The surface this nanobody covers combines a helix bearing lysines and leucines, a neighboring strand, and two proline-containing loops. It belongs to a DRBM domain-containing protein from Clupeocephala.

Target sequence: NEELPLLSAPPQVLKESGPPHMKSFLTRVSVGEFSAEGEGNSKKLSKKRAALSILQDLKKLPFTPLPRLNSPRPPTSR

Starting nanobody: QVQLVETGGGLVQPGGSLKLSCAASGSISSLDLTGWYRQAPGKQRELVATMLDDGSTLSEDSVKGRFTISRDNAKNTVYLQMNSLKPEDTAVYYCNALGLSDDTALYWGQGTQVTVSS

Backbone model:
Amino acid sequence: NEELPLLSAPPQVLKESGPPHMKSFLTRVSVGEFSAEGEGNSKKLSKKRAALSILQDLKKLPFTPLPRLNSPRPPTSR
Amino acid sequence: QVQLVETGGGLVQPGGSLKLSCAASGSISSLDLTGWYRQAPGKQRELVATMLDDGSTLSEDSVKGRFTISRDNAKNTVYLQMNSLKPEDTAVYYCNALGLSDDTALYWGQGTQVTVSS
């Protein structure tokens, strides 16, 4: 079996909004060609929610790990 | 780097129990998600159970109440306790781990076969 991990870009906080006592964070997690976003009232929670959202996409990855070390950046709106 | 190795699969009768182990070669305490997926012949891999870094867990409805995920950080091992097994649970079971601290890193084990049959 291949033992190389599938590597992707670090989680990215895409947006921080709201007043200081009611901050909202939107974070993107990417694994291979899949990405998911999560929103929460802390960076940790938004990352956790993004990671939970990507779990269903992980079942779609090929059984063999993706060997590339540089991941495609997901499309972004401009 | 983390390598994951599953053990504990086997042949079991309906209603029986098995406990799967997933031993990691690196520290699992820094990983954000650890979990179990399964794949039956001719079907897509499906999520079974996952554990977050705060210890909270999530299980698919079809196994809720029957399967329990747990973790022993001192042994670098994730477990799946499977009770009240049904023939529909027959599959290869894979553990995985997702680390999000610096880079996103996804690790898969090689799988262990579970067969539930008379």

Numbering runs sequentially along each chain, not by an antibody scheme. Every structure and binding change here is a computed prediction, unconfirmed by measurement. Each step makes substitutions in the template, the best design so far.

Is binding predicted to get worse or better with isoleucine in place of the binder's Leu58? Most likely neither. This CDR2 position goes from having no steady contact to resting against target Leu52. The added hydrophobic contact apparently counts for little, and the template stays.

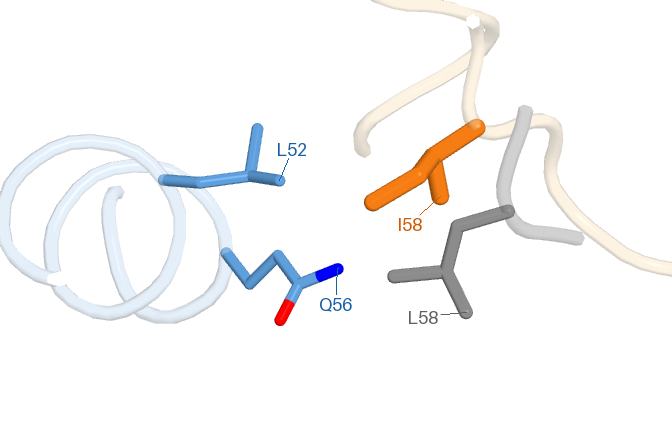
Isoleucine in place of binder Leu58 near target Leu52 and Gln56, with the old side chain gray, the new orange and target residues blue. Only one of the repeated predictions is pictured each time, with dashes for its possible hydrogen bonds; some don't hold up in repeat predictions, and the text doesn't count them.

Is predicted binding preserved, improved or reduced with phenylalanine in place of Thr50, leucine in place of Thr104 and isoleucine in place of Leu106? Reduced, and the variant cannot be placed reliably. In the template, CDR2's Thr50 meets target Leu55. In CDR3, Thr104 hydrogen-bonds to the backbone of target Ser8 and Ala9, while Leu106 pairs with the backbone of target Leu6 and lies against Val31 and Leu58. Reshaping any of these may spoil the fit.

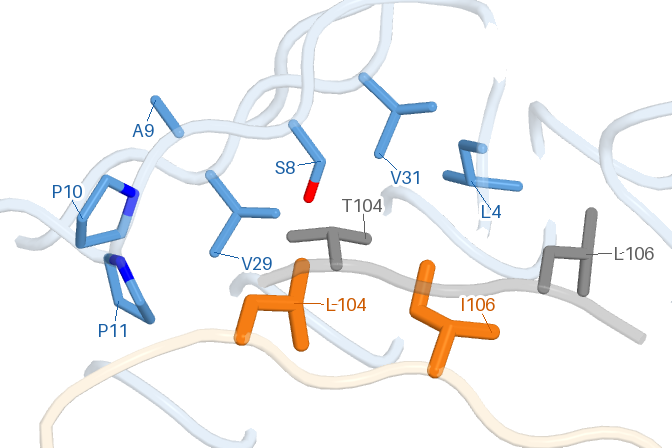
Binder Leu104 and Ile106 near target Ser8, Ala9, Val29 and Val31.

What is the expected outcome of tyrosine in place of both Asp102 and Asp103? No meaningful shift. Before and after, these CDR3 residues only graze target Pro10, with position 103 also brushing Ser8. The rings find nothing substantial to cover and are not kept.

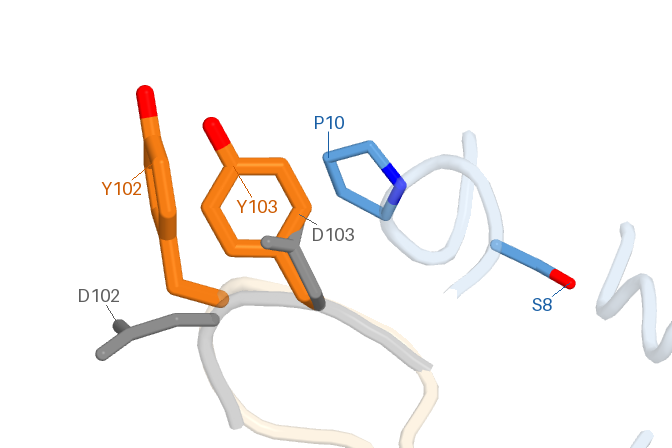
Binder Tyr102 and Tyr103 near target Ser8 and Pro10.

In the model, do valine in place of Thr104 and aspartate in place of Leu106 tighten or loosen the complex? They loosen it, leaving its geometry uncertain. Valine lacks threonine's hydroxyl, and aspartate puts a charge where leucine met target Val31 and Leu58. Burying that charge would plausibly be costly, though the two effects cannot be separated.

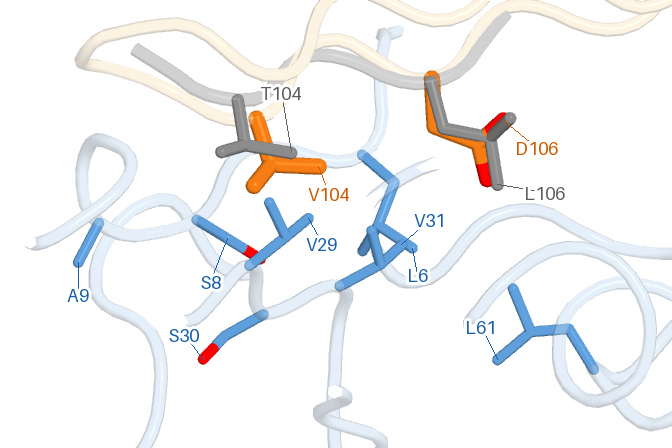
Binder Val104 and Asp106, laid onto the template's pose, near target Leu6, Ser8 and Val31.

Which way is affinity predicted to move with glutamate in place of Asp53 and phenylalanine in place of Ala105? Neither way, though the variant's placement is doubtful. Both original residues are peripheral: Asp53 skims target Lys44, and Ala105 skims target Leu6 and Leu7. The template is unchanged.

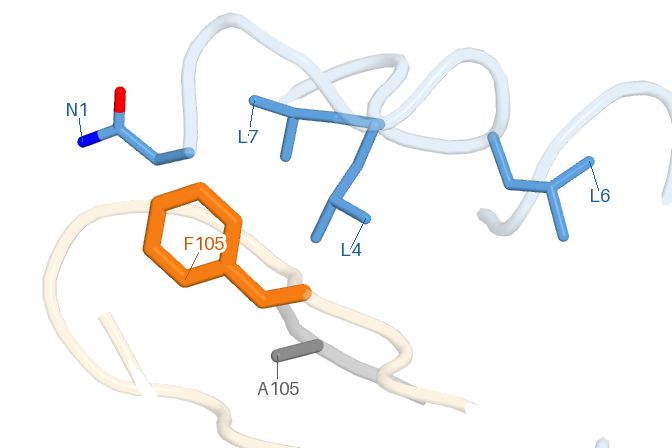
Binder Phe105 near target Leu4, Leu6 and Leu7.

Should we expect worse or better binding with asparagine in place of Ser56 and glutamine in place of Leu98? Worse, most likely, and no dependable arrangement emerges. CDR2's Ser56 had no lasting contact, while CDR3's Leu98 lightly met target Val31 and Ala51. A polar amide may suit that nonpolar patch poorly.

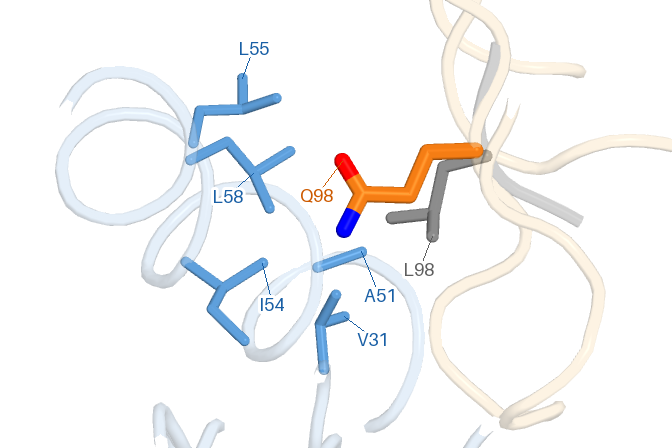
Binder Gln98, laid onto the template's pose, near target Val31, Ala51 and Leu55.

Is modelled binding preserved, improved or reduced with lysine in place of Leu33, tyrosine in place of Leu98 and asparagine in place of Thr104? Reduced, with no trustworthy structure. CDR1's Leu33 covered target Ala51 and Leu55, an unwelcoming spot for a charge. Crowding at 98 or disturbed hydrogen bonds at 104 could also contribute.

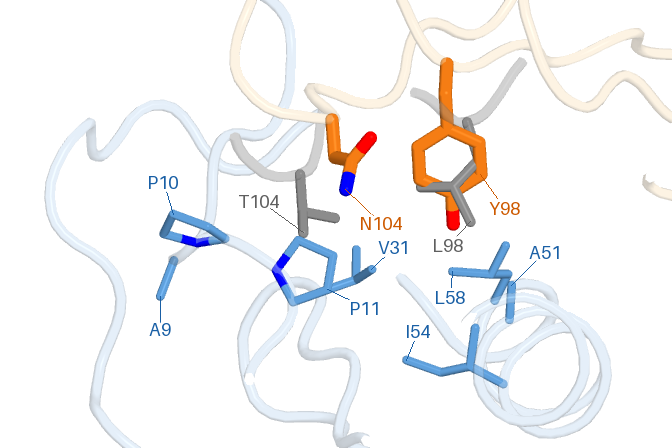
Binder Asn104 and Tyr98, laid onto the template's pose, near target Ala9, Pro11, Val31 and Ala51.

What is the predicted outcome of phenylalanine in place of Leu33? An improvement. The ring keeps target Ala51 and Leu55 and extends to Lys48 and Leu52. Binder Leu98 also gains target Leu55, while binder Tyr37, Thr50 and Leu52 each give up a contact. Broader coverage of the helix seems to outweigh those losses, and Phe33 enters the template.

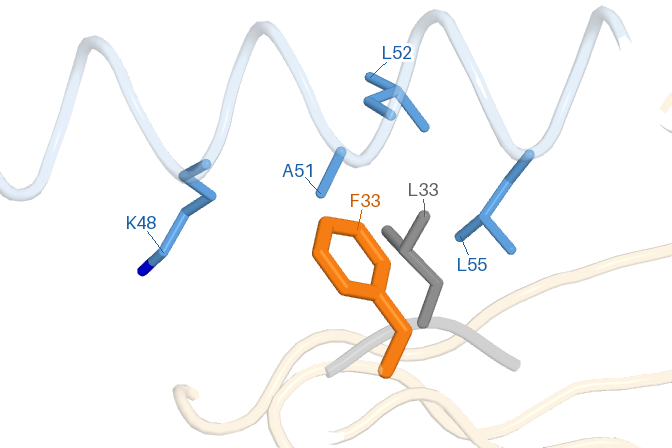
Phenylalanine in place of binder Leu33 beside target Lys48, Ala51, Leu52 and Leu55.

Do aspartate in place of the binder's Leu52 and tyrosine in place of Asp103 tighten or loosen the modelled complex? They tighten it. Where leucine hardly reached target Lys48, Asp52 forms a salt bridge, and Tyr103 settles against target Leu7. Binder Asp32 also gains a bridge to target Lys47, and binder Asp54 to Lys44 and Lys48. Charge matching is an attractive explanation, since Tyr103 brought no gain alongside Tyr102, but neither substitution is isolated. Both carry forward.

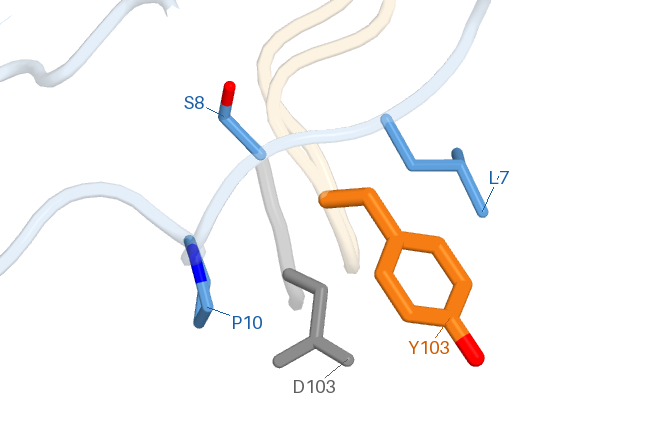
Binder Tyr103 near target Leu7, Ser8 and Pro10.

In which direction does phenylalanine in place of Leu100 shift predicted affinity? Neither. This CDR3 leucine lies against target Pro11 and Lys47, and the ring adds Val29 and Ala51. More contact does not bring a gain here, so leucine stays.

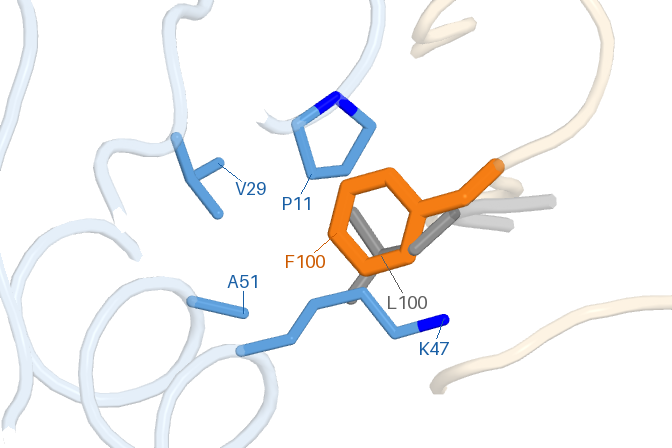
Binder Phe100 near target Pro11, Val29, Lys47 and Ala51.

Is binding expected to get worse or better with glycine in place of Leu100 and arginine in place of Ser101? Much worse, most likely. Neither new residue holds a contact, whereas leucine met target Pro11 and Lys47 and serine grazed Pro10 and Pro11. Binder Asp102 and Tyr103 take over leucine's partners, but Thr104 loses target Ser8 and Asp32 loses its salt bridge. The loop appears to rearrange, perhaps for want of a hydrophobic anchor.

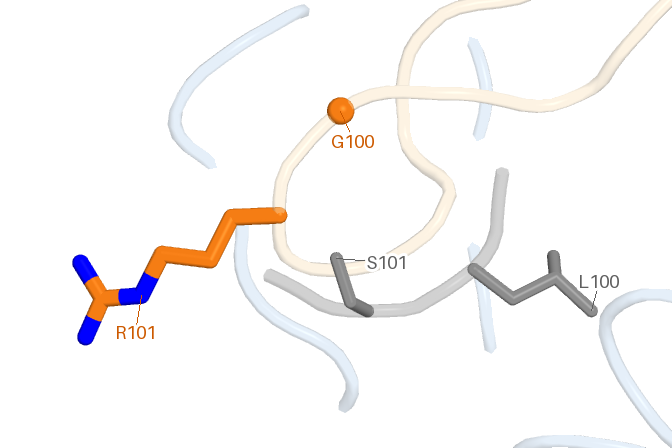
Binder Gly100 and Arg101, with the template laid onto the new pose and no target residue drawn.

Is computed binding preserved, improved or reduced with aspartate in place of Phe33, arginine in place of Thr50 and glutamate in place of Leu100? Greatly reduced, with no credible placement. All three add charge where the template meets largely nonpolar surface, including target Leu52, Leu55 and Pro11. Nearby target lysines apparently cannot compensate.

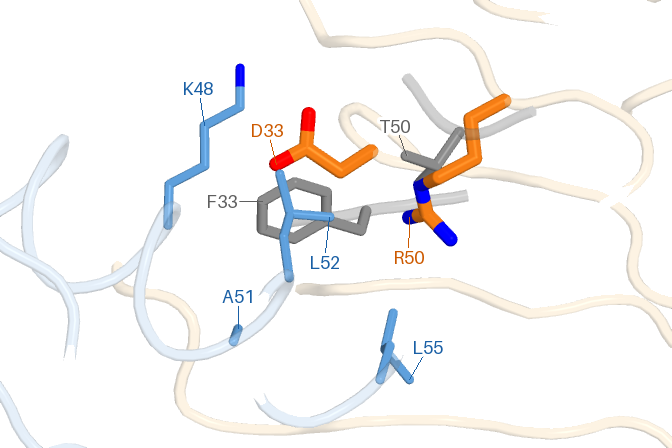
Binder Asp33 and Arg50 near target Lys48, Ala51, Leu52 and Leu55.

What is the modelled outcome of isoleucine in place of Phe33? A large reduction, and the complex becomes uncertain. Hydrophobicity alone is not enough. Isoleucine is smaller and branches close to the backbone, so it probably cannot span the helix from target Lys48 to Leu55 as the ring does.

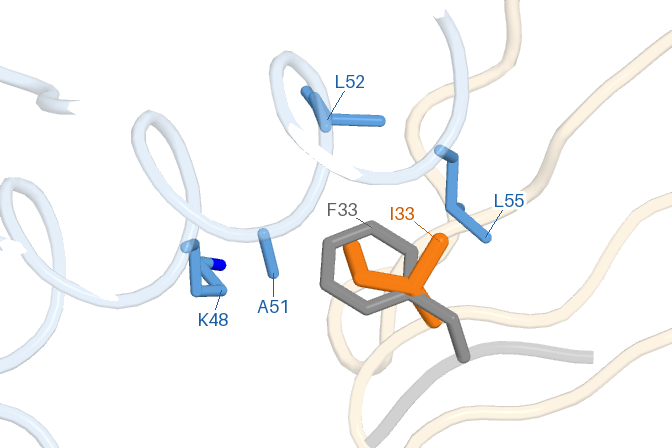
Binder Ile33 near target Lys48, Ala51, Leu52 and Leu55.

In the model, do valine in place of Asp52, glutamate in place of the binder's Leu58 and asparagine in place of Tyr103 tighten or loosen the complex? They loosen it sharply. Valine touches target Lys48 and Leu52 but cannot form a salt bridge, Glu58 loses leucine's contact with target Gln56, and Asn103 leaves target Leu7. Binder Asp54 also releases target Lys44. These losses probably add up.

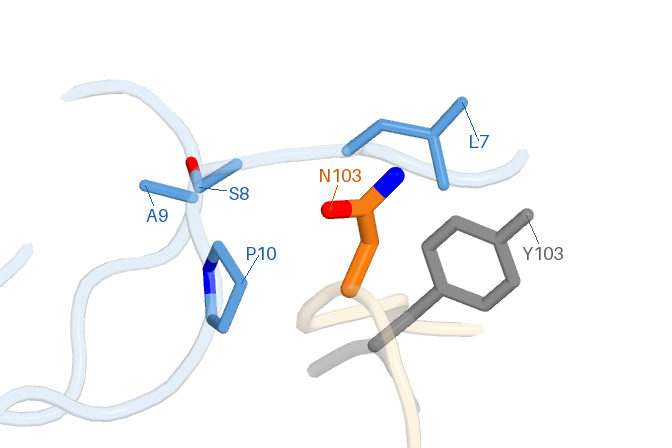
Binder Asn103 near target Leu7, Ser8, Ala9 and Pro10.

Where does predicted affinity go with leucine in place of Phe33, tyrosine in place of Asp54 and aspartate in place of Thr104? Steeply downward, without a reliable structure. The variant gives up the ring on the helix and the acid that bridged target Lys44 and Lys48, and alters the residue bonded to Ser8 and Ala9. No single substitution can be blamed.

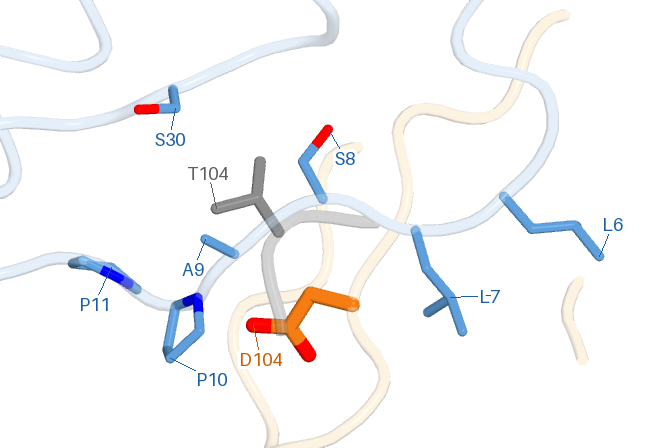
Binder Asp104, laid onto the template's pose, near target Leu7, Ser8 and Ala9.

Is predicted binding worse or better with asparagine in place of Asp54 and isoleucine in place of Leu106? Worse, most likely. Neutral asparagine forfeits the salt bridges to target Lys44 and Lys48. Isoleucine touches target Leu6 but loses leucine's backbone bond to it, along with the contacts to Val31 and Leu61. Binder Asp32 loses its bridge too, and extra packing by binder Tyr37 and Leu100 apparently falls short.

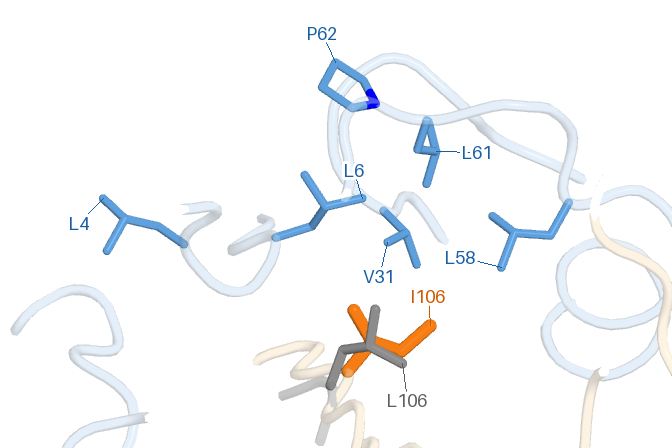
Binder Ile106 near target Leu6, Val31, Leu58 and Leu61.

Is expected binding preserved, improved or reduced with isoleucine in place of the binder's Leu58, arginine in place of Gly99 and methionine in place of Leu100? Improved. Ile58 trades target Gln56 for Leu52, flexible Met100 adds target Val29 and Ala51 to Pro11 and Lys47, and binder Gln1 gains target Pro5. Arg99, like the glycine, has no steady partner. Ile58 alone and Phe100 made similar contacts without benefit, so contacts do not fully explain the gain. All three substitutions are kept.

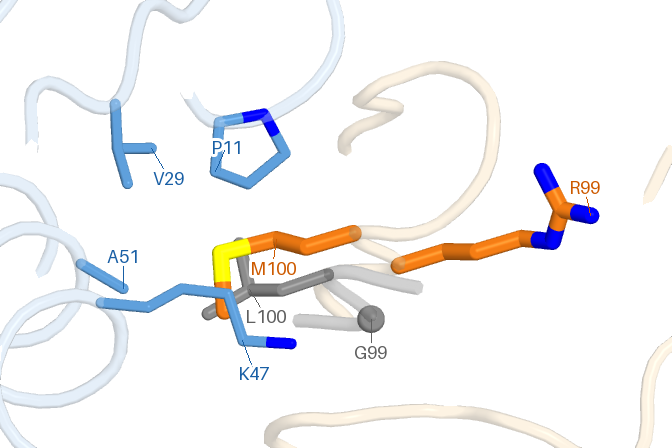
Binder Met100 and Arg99 near target Pro11, Val29, Lys47 and Ala51.

That variant is the best overall, predicted to bind far better than the start, with moderate confidence in its interface. It carries Phe33, Asp52, Ile58, Arg99, Met100 and Tyr103.

Final nanobody: QVQLVETGGGLVQPGGSLKLSCAASGSISSLDFTGWYRQAPGKQRELVATMDDDGSTISEDSVKGRFTISRDNAKNTVYLQMNSLKPEDTAVYYCNALRMSDYTALYWGQGTQVTVSS

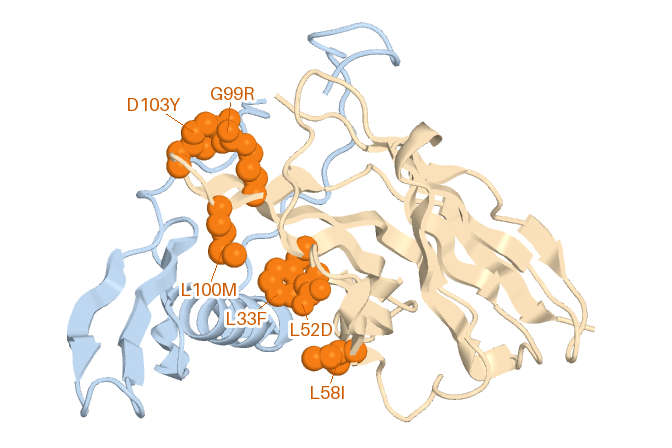
The final complex, with the target pale blue, the binder pale orange and side chains differing from the start as orange spheres.

The predictions favor a hydrophobic core bordered by acids. Phenylalanine at binder position 33, across target Ala51, Leu52 and Leu55, is the best-supported choice. Aspartates at binder positions 32, 52, 53 and 54 answer target Lys44, Lys47 and Lys48. Binder position 100 suits a sizeable nonpolar side chain near target Pro11 and Val29, and Tyr103 can cover target Leu7.

Binder Thr104 and Leu106 seem worth keeping, since every variant altering them fares worse in the model, although neither is changed alone. Framework Tyr37, Arg45, Tyr94 and Trp108 complete the interface along the target's stretch from Leu55 to Phe63. The predictions argue against isoleucine at 33 and, less directly, against charging the nonpolar contacts, stripping the side chain from 100, or removing the acids that face the lysines.